# Mutating an antibody Fv against an RNA-binding S4 domain protein

The target was an RNA-binding S4 domain protein from Hyphomicrobiales.

Target sequence: MTERQRLDKWLWFARVVKTRTLAARLVTDGHVRLNSQKVTTPAKPIGAGDILTIALETKVRVLRVVAPGLRRGGYPEAKLLFEELTEDDAAVTKIPLEP

Starting Fv, numbered sequentially along each chain: VH: DVQLQESGPSLVKPSQTLSLTCSVTGDSIANEYWSWIRKFPGNRLEYMGYVFDDEDIHYNPSLKSRISITRDTSKNQYYLDLNSVTTEDTATYYCANTSRGYWGQGTLVTVSA VL: DIVLTQSPATLSVTPGNSVSLSCRASQSVSNLLHWYQQKSHESPRLLIKYADLLASGIPSRFRGRGRGTRFRLSINSVETEDFGMYFCQQDRSSLQTFGGGTKLEIK

Co-folded model of the target and the binder:
């Protein structure tokens, strides 16, 4: 059984953005793809194995979700929530997570 | 293409401060984690710390009292200051973004009287 | 600190043959183990991240495997450009650490 977490909360715990509000706005503005599909619902449940493509102001990040967060800690804790991929990595090695 | 280039003195006297600059071209340093790593004679690598912004900085505990890592996004540069150096600080110093696999070419700094 | 022990220290191989390099961690690092290549007078080059994921632009003759405390880097059919130093690196703990390296040299 894989634990799921709200996308906006996870983005904040993973230190993708500085505040929970910015996380929700990033999602509602259409800057996040979940397994190659745009998601605009901040409450969208995500879990281990999901691939997020995140368009930030200066760059694109591609993250494989590893675990839900428990709190917003420092980077050494936050980095344990995801694997950092490149767009090339995602294109070559990405397999969508399917039940 | 992203490139990182270290610059600074190649020779520093004991007790002085070692100051290095990393110049980044081809991408903005904003919103990324930027590290300093050094390689001692004998090929031992040591992670020194990173900077993300003014509130998200982390240092190797063994260096905590002597190290400062800062950045200037307007110049697209980040910096290393290592205080009170000894000959044991002689190493090749690298700037790096390890999550993306970007490394500078390294600069050898010798600490000698 | 998590100590990474690489073996062998030096590995001599004739081009065209295959090799395997070992990295052992003093405690579990899960899959947070990465491999770098460094040739003389060059910067480190990321080869494998997260134990088994090829980094961008890295030839498929490189393969990583392992989890926990034991990891291997394999190179199928070594080419002349592959000679140099190979390091493993962990970032599971708050302090990243590196292995002592394996020198891959021509036999």

All structures and effects on binding were computed, not measured.

## 1. Heavy A30T and E32D

Predicted affinity rose with heavy A30T and E32D, both in CDR-H1. Alanine had only grazed target K59, whereas threonine hydrogen-bonded to target T58 and, through its backbone, to K59. The shorter D32 kept its salt bridge to K59. The added hydrogen bonds may explain the gain, and this candidate became the working design.

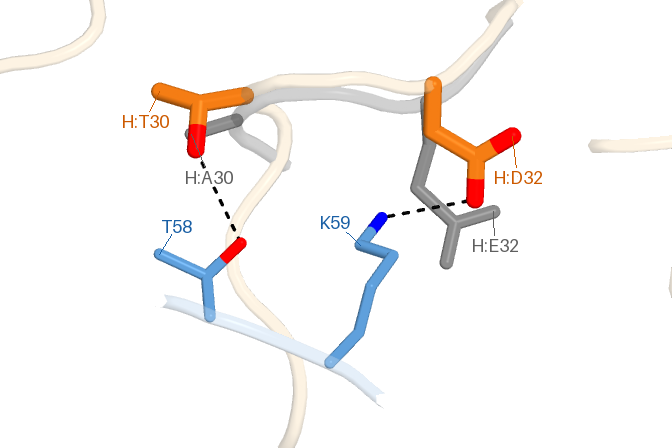
Heavy A30T and E32D by target T58 and K59, with old side chains gray, new ones orange and target residues blue. Dashes in these pictures mark polar contacts in a single prediction; the description keeps to bonds found in a majority of the models.

## 2. Heavy R100K and light Y50F

Heavy R100K with light Y50F was predicted to destabilize the complex greatly, leaving no reliable binding mode. In CDR-H3, R100 had formed a salt bridge with target E84. In CDR-L2, Y50 had lain against target E83 and hydrogen-bonded to the E84 backbone. Lysine's shorter reach or phenylalanine's missing hydroxyl could have been responsible.

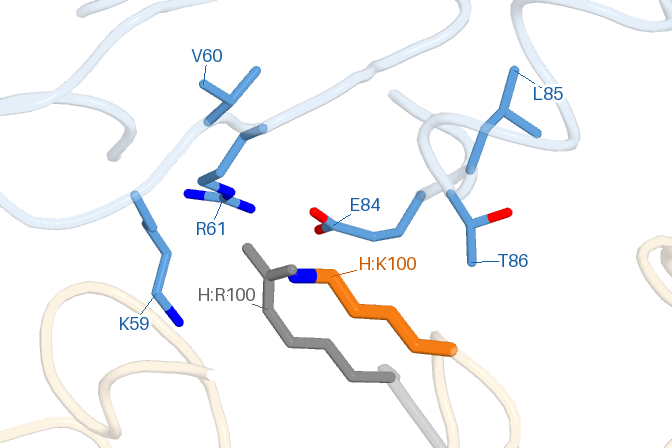
Heavy R100K near target K59, R61 and E84.

## 3. Heavy T30P, light R92T and S94I

Predicted affinity fell with heavy T30P and the CDR-L3 mutations light R92T and S94I. Proline lost the hydrogen bond to target T58, although heavy N31 gained one. T92 only brushed target L80, where arginine's long side chain had rested, while I94 maintained contact with target P76. Looser packing on L80 was one possible cause.

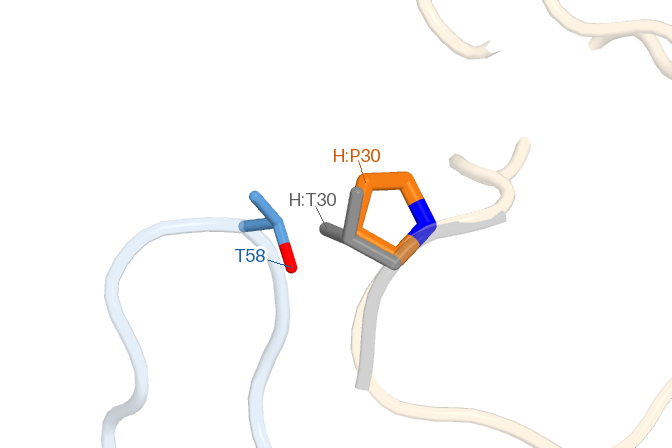
Heavy T30P beside target T58.

## 4. Light L53R and R92L

Light L53R and R92L sharply decreased predicted affinity, and the Fv could not be placed with confidence. L53 in CDR-L2 had touched target D89, and R92 target L80. Arginine near an acid and leucine near a leucine look complementary, so simple chemistry did not explain the result.

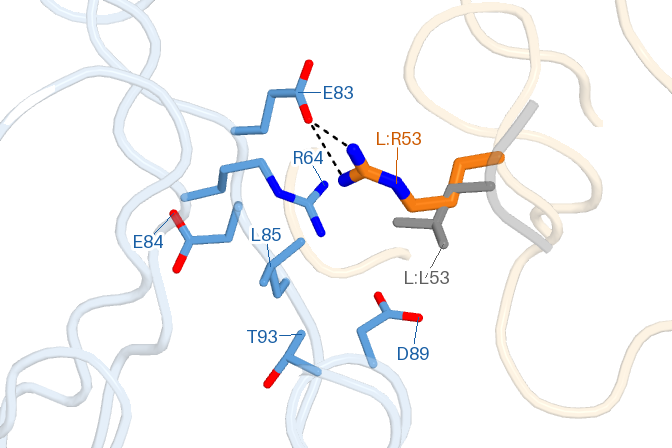
Light L53R near target E83, E84 and D89.

## 5. Heavy D27E and light K49Y

With heavy D27E and light K49Y, predicted affinity fell steeply and the docking became uncertain. D27 in CDR-H1 had paired with target K59. Framework K49 had formed a salt bridge with target D89 and a hydrogen bond to the E84 backbone. Glutamate preserved its position's charge but tyrosine did not, making K49Y the likelier culprit.

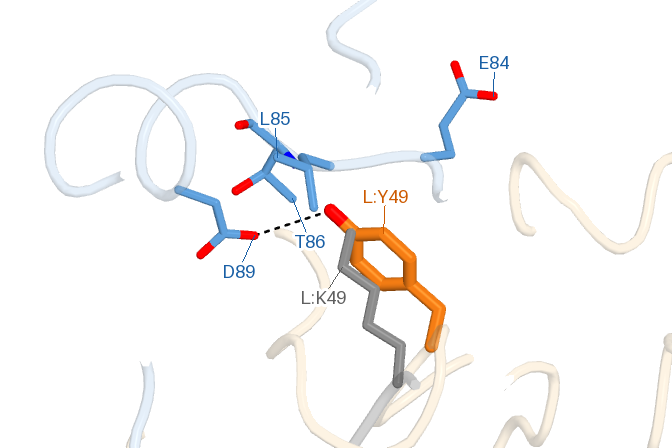
Light K49Y near target E84 and D89.

## 6. Heavy D32Y and light K49T

Combining heavy D32Y with light K49T was predicted to destabilize the complex severely, and no dependable structure emerged. Both mutations removed a salt-bridging charge, D32's opposite target K59 and K49's opposite target D89. Either loss might have sufficed.

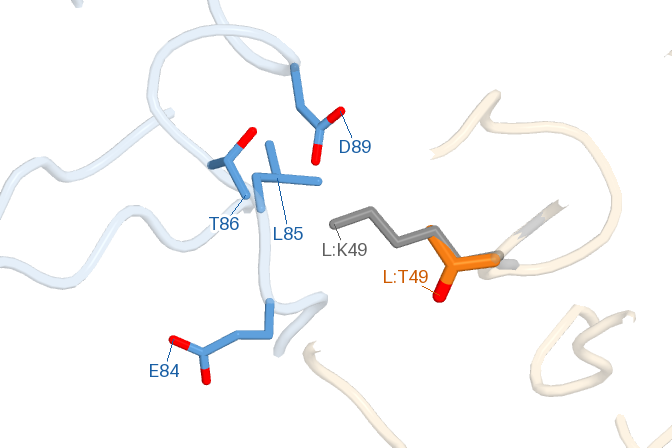
Light K49T, laid onto the earlier pose, near target E84 and D89.

## 7. Heavy E55D and light L32F

Predicted affinity increased with heavy E55D and light L32F. Heavy position 55, in CDR-H2, made no lasting contact with either acid. In CDR-L1, leucine had scarcely reached target L80, but the larger phenylalanine settled against it, plausibly burying more hydrophobic surface. Both mutations entered the working design.

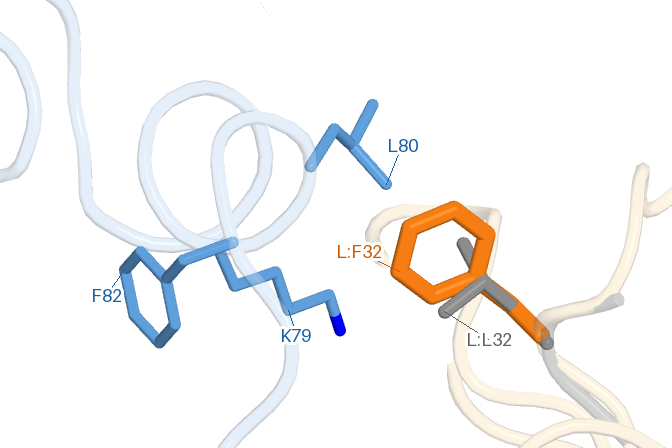
Light L32F beside target K79, L80 and F82.

## 8. Heavy N31F, light S56R and S93R

Heavy N31F, light S56R and light S93R together lowered predicted affinity. N31 had hydrogen-bonded to target T58 and touched K59; phenylalanine lay against target K18 instead. R56 exchanged a hydrogen bond with target D88 for a salt bridge, and R93 kept its backbone bond to target K79. Losing N31's polar contact may have outweighed the new ion pair.

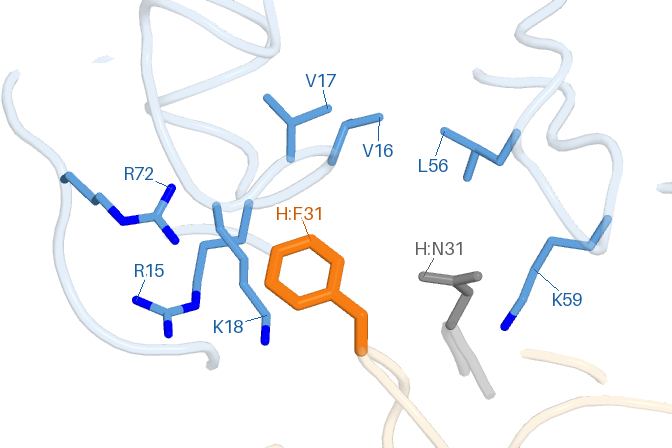
Heavy N31F near target V16, K18 and K59.

## 9. Heavy T98L and light S30R

Heavy T98L and light S30R left predicted affinity essentially unchanged. Neither residue at heavy 98, in CDR-H3, engaged the target steadily. In CDR-L1, arginine reached farther than serine and hydrogen-bonded to the target L80 backbone, without evident benefit. The working design stayed as it was.

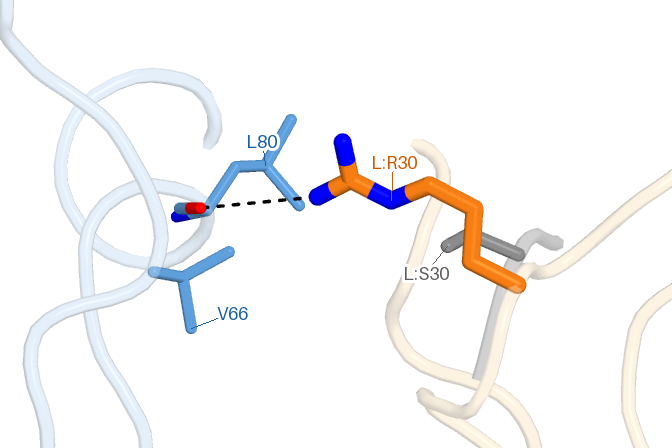
Light S30R near target V66 and L80.

## 10. Light Y50L and S93W

A large fall in predicted affinity followed light Y50L and S93W, and the Fv bound in a different orientation. Leucine retained none of tyrosine's contacts with target E83 and E84. W93 lost the backbone bond to target K79 and merely skimmed L70, R71 and E77. The missing tyrosine or the bulky tryptophan may have dislodged the light chain.

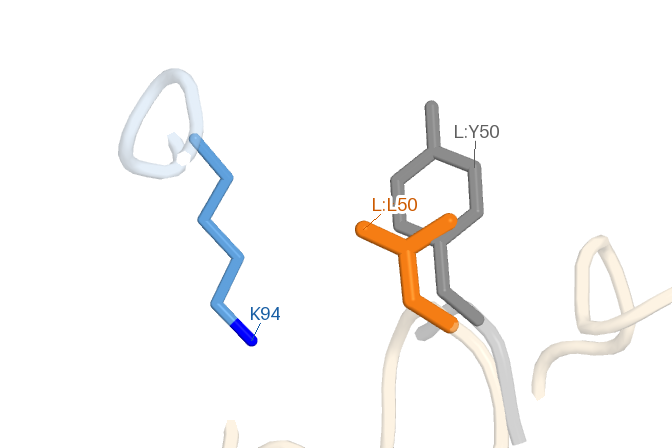
Light Y50L near target K94, with the old binder laid onto the new pose.

## 11. Heavy Y33F and light S94V

Predicted affinity held about level with heavy Y33F and light S94V. F33 in CDR-H1 still lay against target Y75, and V94 against target P76, suggesting that neither hydroxyl was essential. Heavy F52 gained contact with target R15 and Y75, while heavy S28 and T30 lost backbone bonds to K59. Neither mutation was kept.

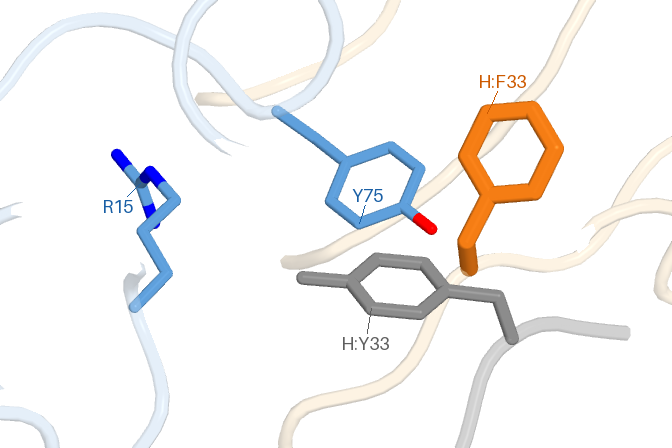
Heavy Y33F beside target R15 and Y75.

## 12. Light F32L and S93K

Light F32L with S93K was predicted to destabilize the complex strongly. The restored leucine again made only faint contact with target L80, while K93 preserved the backbone bond to target K79. This supported a role for the ring of F32, although a new positive charge near K79 may also have hurt.

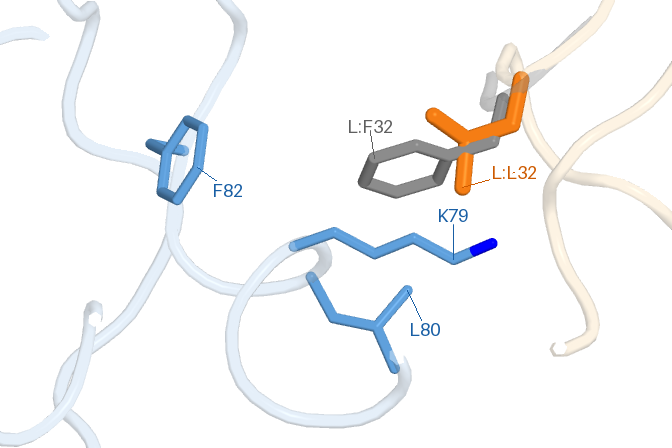
Light F32L beside target K79, L80 and F82.

## 13. Heavy D53S, light Y50F and D91K

Predicted affinity dropped sharply with heavy D53S, light Y50F and light D91K, and no trustworthy placement was found. Serine removed the CDR-H2 charge paired with target K18, and phenylalanine lacked the hydroxyl that presumably bonded to the target E84 backbone. D91K reversed the charge of a CDR-L3 residue whose backbone had bound target K79. Any of these could have contributed.

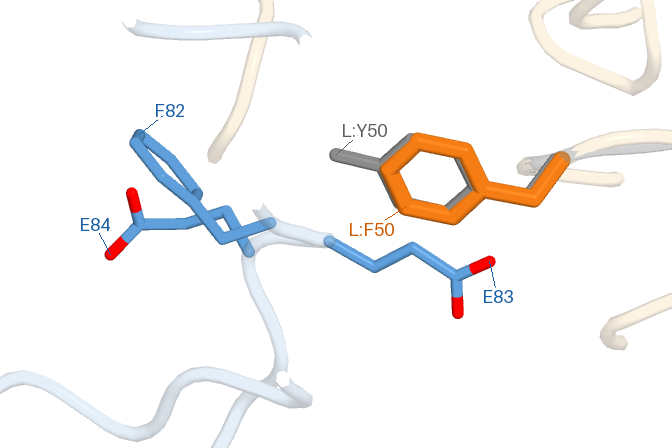
Light Y50F, laid onto the earlier pose, near target F82, E83 and E84.

## 14. Heavy D27Y and G101S

Heavy D27Y and G101S were predicted to stabilize the complex. Tyrosine gave up the salt bridge to target K59 and leaned against that lysine instead, an arrangement that suits an aromatic ring. Heavy N31 gained a backbone bond to K59 as S28 lost one. Position 101 in CDR-H3 had no steady contact, though an indirect effect remained possible. Both mutations were carried forward.

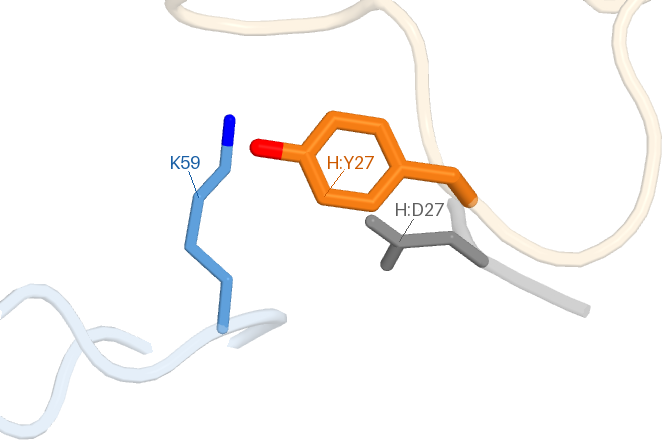
Heavy D27Y beside target K59.

## 15. Heavy F52H, T98L and light S30R

Predicted affinity rose when heavy F52H accompanied heavy T98L and light S30R. H52 in CDR-H2 lost phenylalanine's slight contact with target R15, L98 made no steady contact, and R30 only grazed target V66 and L80. Heavy D56 moved against R15, while heavy R100 lost its salt bridge to E84.

These contacts did not clearly explain the gain. T98L and S30R had been neutral in candidate 9, which hinted at F52H, but the background had since changed. All three joined the working design.

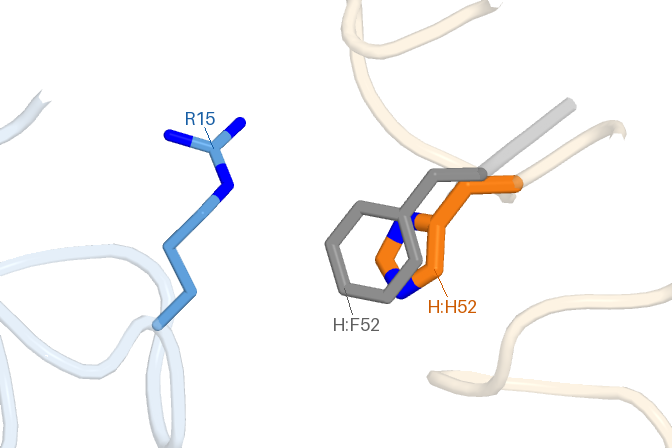
Heavy F52H near target R15.

## 16. Heavy Y50H, R100Y and light F32M

Heavy Y50H, heavy R100Y and light F32M greatly decreased predicted affinity. H50 in CDR-H2 still touched target Y75, and M32 still touched target L80. Y100 traded arginine's hydrogen bond to the target V60 backbone for a hydrogen bond and packing with E84. Poorer fit or the lost charge might have mattered, but the contacts left the size of the fall unexplained.

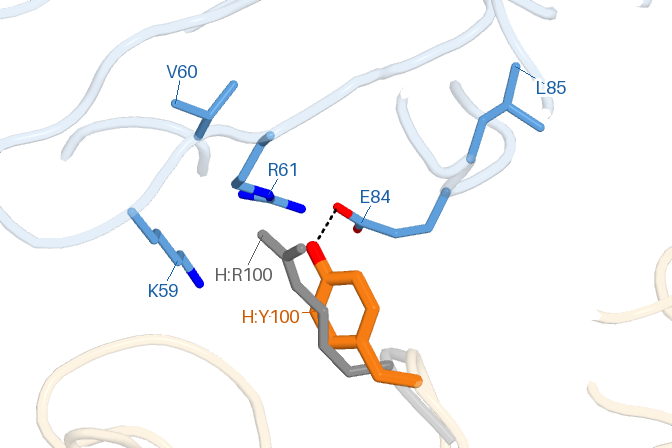
Heavy R100Y near target V60, R61 and E84.

## The resulting design

Candidate 15 was the best overall, with a confidently modelled interface and predicted affinity far above the start. It carried heavy D27Y, A30T, E32D, F52H, E55D, T98L and G101S, plus light S30R and L32F.

Final sequence: VH: DVQLQESGPSLVKPSQTLSLTCSVTGYSITNDYWSWIRKFPGNRLEYMGYVHDDDDIHYNPSLKSRISITRDTSKNQYYLDLNSVTTEDTATYYCANLSRSYWGQGTLVTVSA VL: DIVLTQSPATLSVTPGNSVSLSCRASQSVRNFLHWYQQKSHESPRLLIKYADLLASGIPSRFRGRGRGTRFRLSINSVETEDFGMYFCQQDRSSLQTFGGGTKLEIK

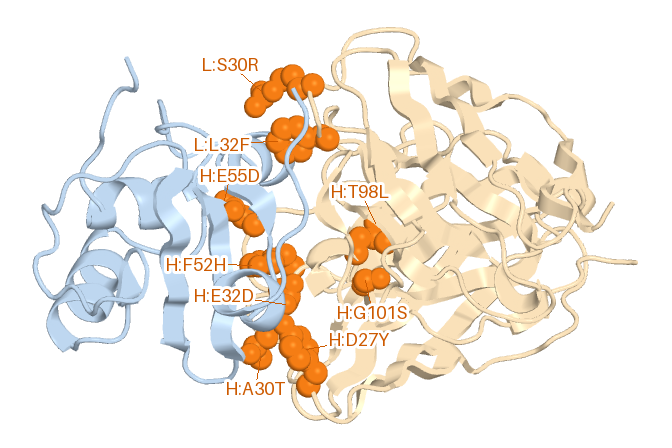
The final complex, with target pale blue, binder pale orange and side chains that differ from the start as orange spheres.

## What the predictions favored

On the heavy chain, the predictions favored meeting target K59 with aromatic Y27 and acidic D32, supported by polar residues at 30 and 31. Acidic D54, D55 and D56 faced target R15, rings at 33 and 50 met Y75, and R100 bonded to the V60 backbone.

On the light chain, they favored K49 and Y50 against target E83, E84 and D89, with N31 hydrogen-bonding to E83. Target L80 was best served by aromatic F32 and the long side chain of R92, while the CDR-L3 backbone held K79.

The predictions argued against replacing light K49, Y50 or R92 or heavy R100, and against large side chains at light 93. Every such candidate lowered predicted affinity, but each carried other mutations too, so these remain inferences.